Side-chain swaps in a nanobody against UDP-glucose 6-dehydrogenase

Target, from Clostridium scindens (possibly a single domain of the enzyme): MGGFVADAAIKQMVLAGKSPRNAKVVILGLTFKENCPDSRNSKVEDIIKRLGEYGIEPVIIDPWANERDAKLEYNIELKKLDDAHNADCIIVAVAHNEYRKMSMEDIDLLYKDDLTSNEKVLIDVKGIYKISEIQKFGYRYWRL

Starting nanobody: EVQLVESGGGLVQAGGSLRLSCVASGIDVRLHMLAWYRQPPGNERDWVATIWLSVTHYADSVKGRFTVSRDNAKNTLYLQMNSLEPEDTATYYCWDKDNNIWGQGTLVTVSS

The two are predicted to dock like this:
């Protein structure tokens, strides 16, 4: 399942005219379940591993996840939003309330400033955003 | 250098309202997890509210009375406090969780 998500992200980046290896990929969420700090058995690990097979090291942000646990369990260093802006591709992997309640303006803030809307790739693994709202912004959108 | 400066505290009667401000420098308030804490006299700091992106969370004791918000153009975090009670008397602090930086606080006194 995670490999399928990563492959979809790569396909959407190619369709957006990007070189995926040079693209900044941000993953929102690491925990096993929304609104919970438990990162054991996270399906996000498979996404990260598959992206790594393409030479992509994603930036991982999760306000619920424990930084020490992420390092011990997955050998990843959780980042802050300030480290993550200027994204080419955003993968929303966990349906935390923080992500569910993001406005499209909040999401748009995270992308590189110079992208046109159809160059902004949004992978909505949990399908938490309304398609009608996404269409207003014209993002390159994929959902599981 | 990250700095947070609180203001807007003062004396108010029970049932009244105040708005506290926290002016940030060295960070973009849109991109940080920011919070309000308060320290009642002789007590530990208690969490009040958190804002991250468009999402807010509140302690049960203040839900429905307090609202956290920000003005991105002024790089400022606000705490609107309504229906104040004497138990709300405290020094209020702004906190940048991402850098673990605190402001110096602003005193709020609620009289009966």
């Amino acid at each position: 399942m995670g490999g399928f998500v990563a492959d979809a992200a790569i396909k959407q980046m190619v369709l957006a005219g990007k070189s995926p290896r040079n693209a900044k990929v941000v993953i929102l969420g690491l925990t096993f379940k929304e609104n919970c700090p438990d990162s054991r058995n996270s399906k996000v690990e498979d996404i990260i591993k598959r992206l790594g097979e393409y030479g992509i090291e994603p930036v991982i942000i999760d306000p619920w996840a424990n930084e020490r646990d992420a390092k011990l369990e997955y050998n990843i260093e959780l980042k802050k939003l300030d480290d993550a802006h200027n994204a080419d591709c955003i993968i929303v992997a966990v349906a935390h309330n923080e992500y569910r309640k993001m406005s499209m303006e909040d999401i748009d803030l995270l992308y590189k400033d110079d992208l046109t809307s159809n160059e902004k790739v949004l992978i909505d693994v949990k399908g938490i955003y309304k398609i009608s709202e996404i269409q207003k912004f014209g993002y390159r959108y994929w959902r599981l | 250098e990250v700095q947070l400066v609180e203001s807007g505290g003062g004396l108010v009667q029970a049932g009244g309202s105040l708005r506290l401000s926290c002016v940030a420098s060295g960070i973009d308030v849109r991109l940080h997890m920011l919070a309000w804490y308060r320290q009642p006299p002789g007590n530990e700091r208690d969490w009040v509210a958190t804002i991250w992106l468009s999402v807010t969370h509140y302690a049960d004791s203040v839900k429905g009375r307090f609202t956290v918000s920000r003005d991105n153009a002024k790089n400022t975090l606000y705490l609107q406090m309504n229906s104040l009670e004497p138990e709300d008397t405290a020094t209020y602090y702004c906190w940048d969780k991402d850098n673990n930086i605190w402001g110096q606080g602003t005193l709020v006194t609620v009289s009966s």

The site spans target residues K80 to H85 and N97 to L110, mostly helical, with hydrophobic side chains (L81, Y99, M102, L109, L110) among acidic ones (D82, E98, D106). Numbering is sequential along each chain and follows no antibody scheme. All structures and binding effects here are computed, not measured.

Trial 1. The starting nanobody, the first running best, receives L31→M, L53→N and D98→T. L31 in CDR1 touches target D82, H85 and L109; L53 in CDR2 touches target L81 and M102; D98 in CDR3 touches target K80. Predicted affinity decreases, and no reliable binding pose emerges. Polar asparagine may suit its hydrophobic neighbours poorly, but the three effects cannot be separated.

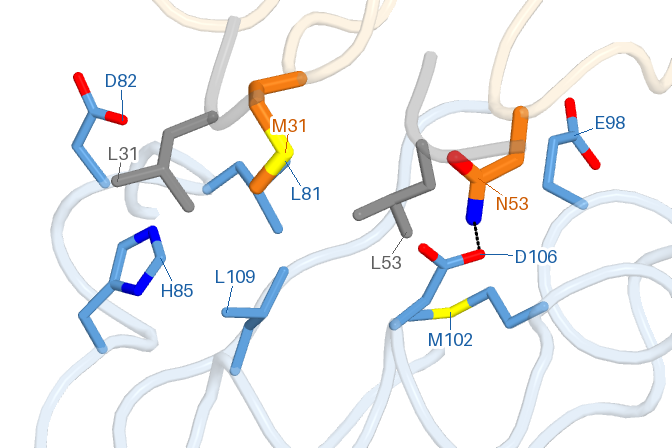
L31→M and L53→N near target L81, D82, H85, M102 and L109, with old side chains gray, new ones orange and target residues blue. Each close-up shows one of several predicted models, with close polar atoms joined by dashes; some don't hold up in repeat predictions, and the text doesn't count them.

Trial 2. R30→Y replaces a CDR1 arginine that rests against target L109. The swap is predicted to impair binding. The pose becomes uncertain, which that lone contact does not explain; arginine's charge may complement nearby target D106.

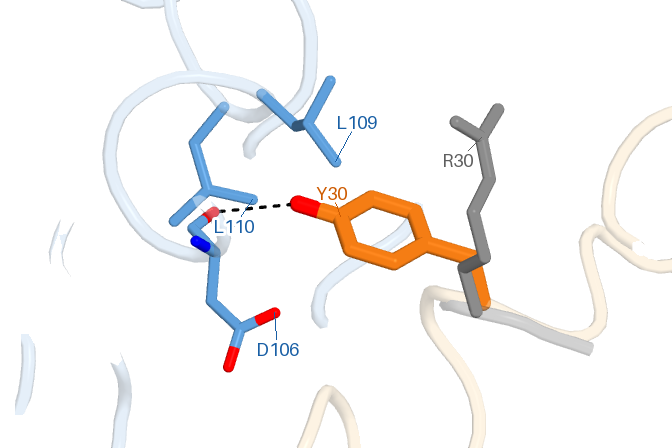
R30→Y beside target D106, L109 and L110.

Trial 3. R30→W, W52→M and V55→R come together. R30 meets target L109, while in CDR2, W52 reaches target I61, P63, L81, E98 and Y99, and V55 touches target E98 and K101. Predicted affinity falls, with no dependable pose. Losing the broad tryptophan ring at 52 is a plausible cause, though not isolated here.

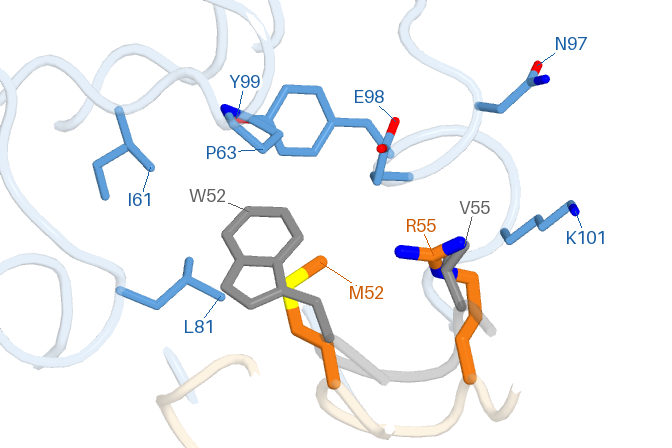
W52→M and V55→R near target P63, L81, E98, Y99 and K101.

Trial 4. R30→L, L31→Y and L53→R alter the binder's contacts with target L109 (R30), D82, H85 and L109 (L31), and L81 and M102 (L53). The set is predicted to impair binding. Its placement is unresolved; a charge beside hydrophobic residues at 53 is one possible cost.

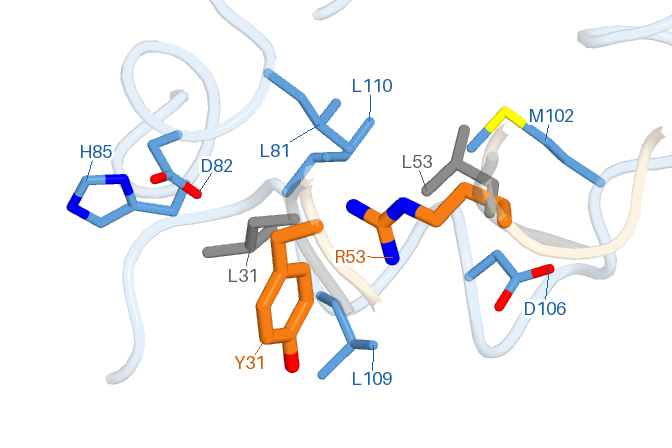
L31→Y and L53→R near target L81, D82, H85, M102 and L109.

Trial 5. V55→Y enlarges a side chain lying against target E98 and K101. Predicted affinity increases, and this becomes the running best. Tyrosine keeps both contacts and adds target N97, while binder L53 now touches target D106. The ring probably covers more of this polar helix surface than valine can.

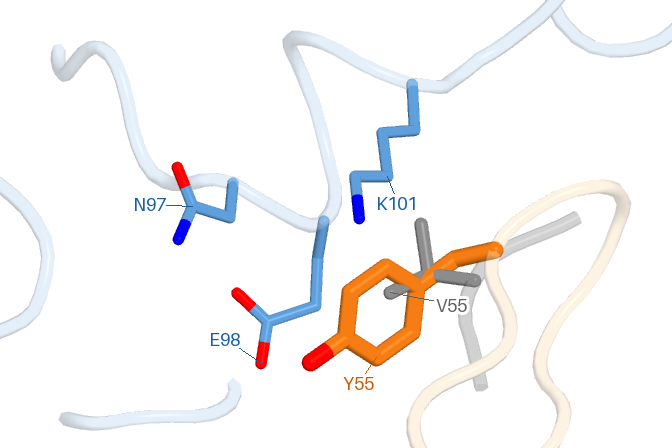
V55→Y beside target N97, E98 and K101.

Trial 6. The swaps are M33→E in CDR1, and D96→N and D98→G in CDR3. M33 touches target P63, D96 has no lasting contact, and D98 touches target K80. Together they are predicted to improve binding greatly, and all are carried forward. E33 lies against target L81, and three hydrogen bonds form to target D82: from N96 and through backbone contacts at E33 and G98. Binder W52 trades target P63 for M102, and binder L53 trades target L81 for L110. Removing two CDR3 carboxylates may ease the approach to acidic D82, but no single swap can take the credit.

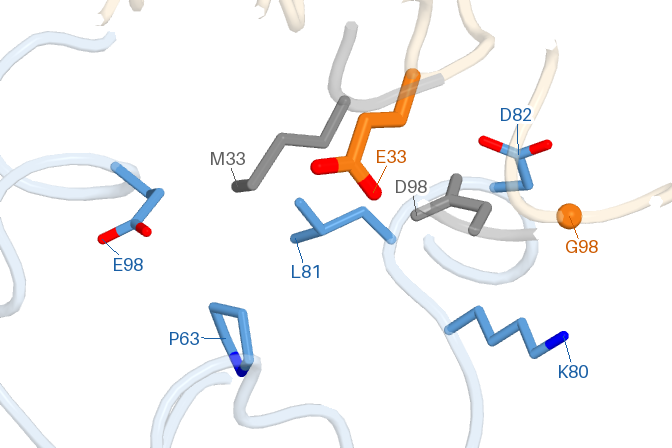
M33→E and D98→G near target P63, K80, L81 and D82.

Trial 7. L53→D puts a carboxylate in place of the leucine touching target M102, D106 and L110. Predicted affinity decreases sharply. No trustworthy pose remains, probably because the charge would be partly buried among hydrophobic residues and repelled by D106.

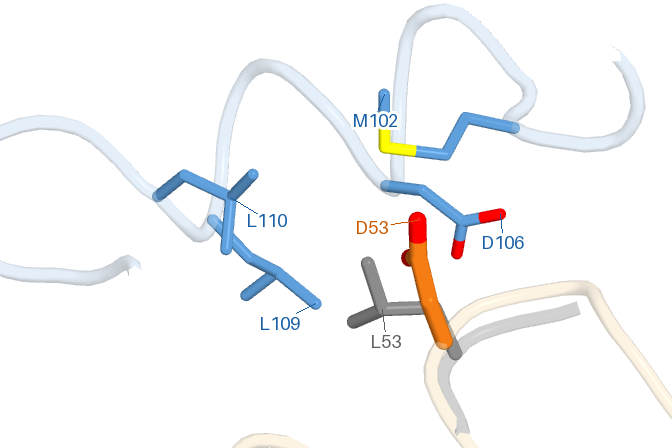
L53→D, laid onto the earlier design's pose, near target M102, D106 and L110.

Trial 8. G98→T adds a side chain where the binder makes a backbone hydrogen bond to target D82. This is predicted to impair binding. Threonine touches target K80 and D82 and also hydrogen-bonds to D82, but binder L31 loses target H85. Glycine's small size or backbone freedom may matter more than the extra contacts.

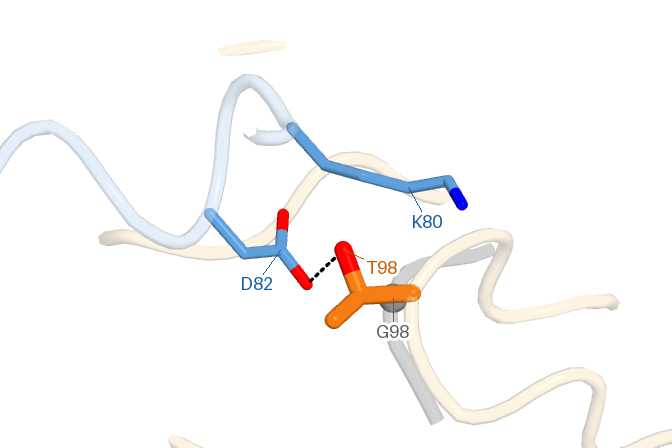
G98→T beside target K80 and D82.

Trial 9. W52→M, now alone, replaces the ring touching target L81, E98, Y99 and M102. The predicted loss of affinity is large, and the nanobody has no well-defined placement. A slim, flexible chain probably cannot fill the space between the two target segments as the rigid indole does.

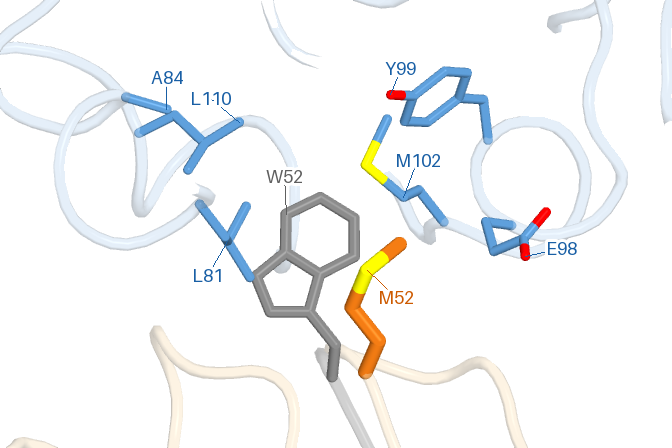
W52→M among target L81, E98, Y99 and M102.

Trial 10. Y55→A removes the ring lying against target N97, E98 and K101. Predicted affinity decreases. Alanine retains only E98, and a new hydrogen bond from binder H57 to that residue does not compensate. As with valine, a smaller side chain seems to cover too little surface.

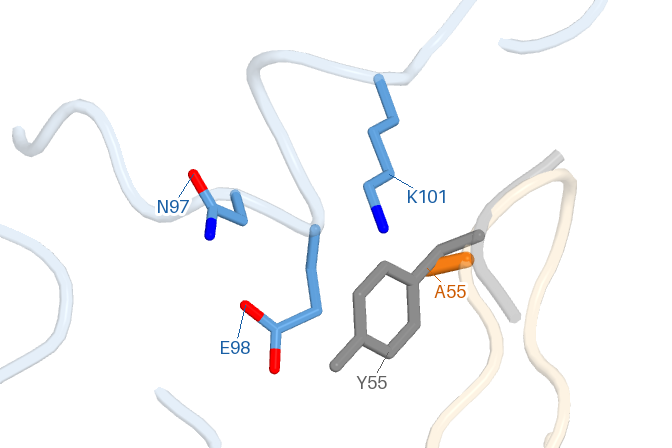
Y55→A beside target N97, E98 and K101.

Trial 11. L53→F places an aromatic ring where leucine meets target M102, D106 and L110. It is predicted to impair binding severely. Phenylalanine keeps those neighbours and adds target L109, while binder L31 loses target H85. The contacts hardly explain so large a drop; the ring may be too bulky to let the loops seat well.

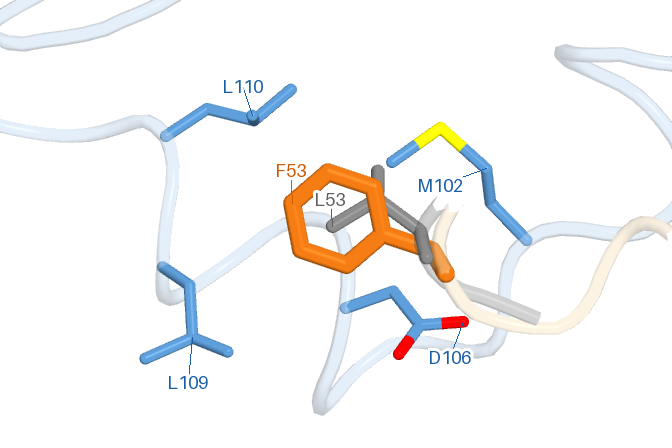
L53→F among target M102, D106, L109 and L110.

Trial 12. W52→F shrinks the aromatic group contacting target L81, E98, Y99 and M102. Predicted affinity drops steeply. Phenylalanine exchanges M102 for target P63, binder L53 shifts from target L110 to L81, and binder E33 loses both target L81 and its hydrogen bond to D82. Binder L31 gains a backbone-to-backbone bond with target D82. The full indole appears to hold the surrounding contacts in register.

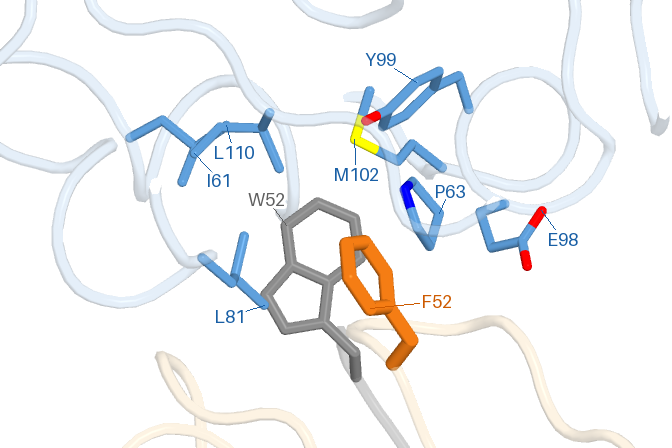
W52→F among target P63, L81, E98, Y99 and M102.

Trial 13. S54→G strips a CDR2 serine that hydrogen-bonds to target D106 through both backbone and side chain. The swap is predicted to impair binding. Only the backbone bond survives, suggesting that the hydroxyl contributes by pairing with the carboxylate.

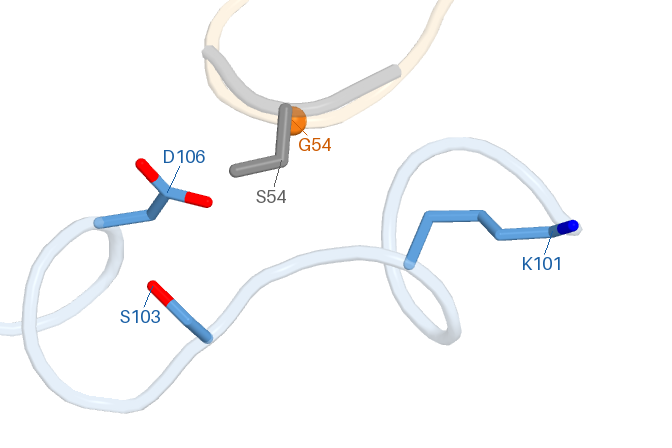
S54→G near target K101, S103 and D106.

Trial 14. H32→Y changes a CDR1 histidine that touches target D82. Predicted affinity increases, making this the running best. Tyrosine keeps D82 and also reaches target H85, so the longer aromatic side chain probably extends the contact surface.

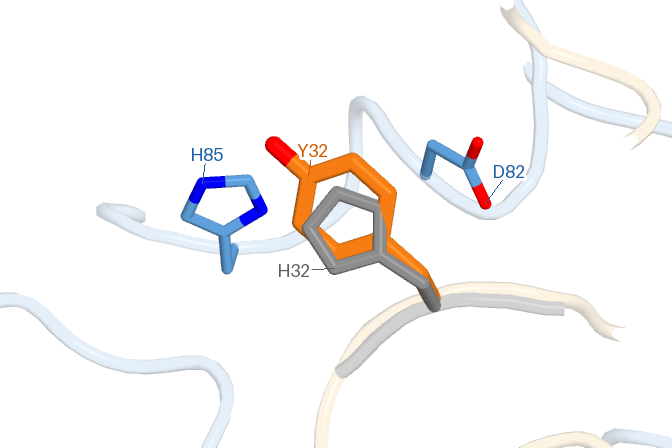
H32→Y beside target D82 and H85.

Trial 15. S54→P, Y55→R and N96→F replace the serine bonded to target D106, the tyrosine now touching target N97 and E98, and the asparagine bonded to target D82. The combination is predicted to impair binding greatly, and it yields no convincing pose. Proline lacks both a backbone NH and a hydroxyl, and phenylalanine cannot replace asparagine's hydrogen bond, but each swap's share is unknown.

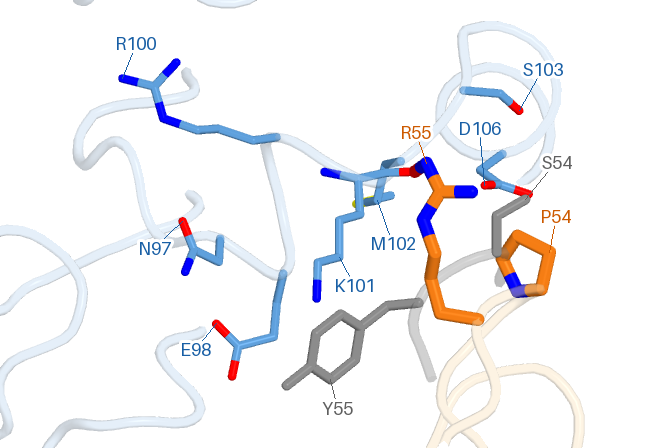
S54→P and Y55→R near target N97, E98, K101 and D106.

The overall best is the design from trial 14, carrying H32→Y, M33→E, V55→Y, D96→N and D98→G. Its interface is modelled with confidence, and its predicted affinity is far above that of the start.

Final nanobody: EVQLVESGGGLVQAGGSLRLSCVASGIDVRLYELAWYRQPPGNERDWVATIWLSYTHYADSVKGRFTVSRDNAKNTLYLQMNSLEPEDTATYYCWNKGNNIWGQGTLVTVSS

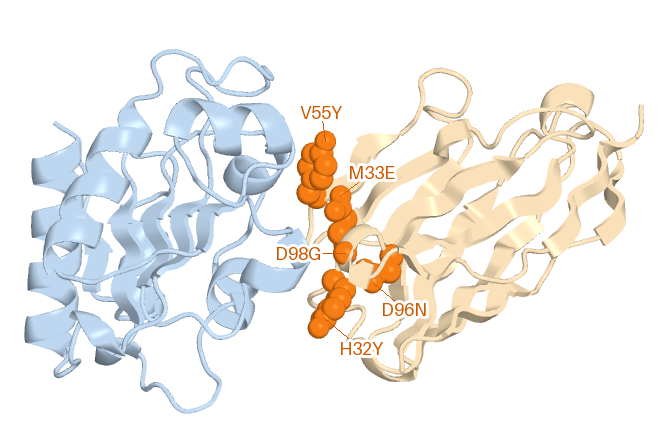
The whole final complex, with the target pale blue, the binder pale orange and side chains that differ from the start as orange spheres.

The predictions favor a closely fitted hydrophobic centre in CDR2: binder W52 against target L81, E98, Y99, M102 and L110, with binder L53 against target M102, D106 and L110. Around it they favor hydrogen-bond partners for the target's aspartates, with binder S54 at D106, and binder N96 and the E33 backbone at D82, although E33 and N96 were introduced only as part of a group. Tyrosines suit the edges, with binder Y32 over target D82 and H85, and binder Y55 over target N97 and E98. Glycine is preferred to threonine at binder 98, and arginine to tyrosine at binder 30, which joins binder L31 against target L109.

The predictions argue most strongly against a smaller side chain at binder 52 and an acidic or bulky aromatic one at 53, and also against trimming 54 or 55. Added contacts alone are a poor guide, since binder F53 and T98 each touch more target residues yet lower predicted affinity.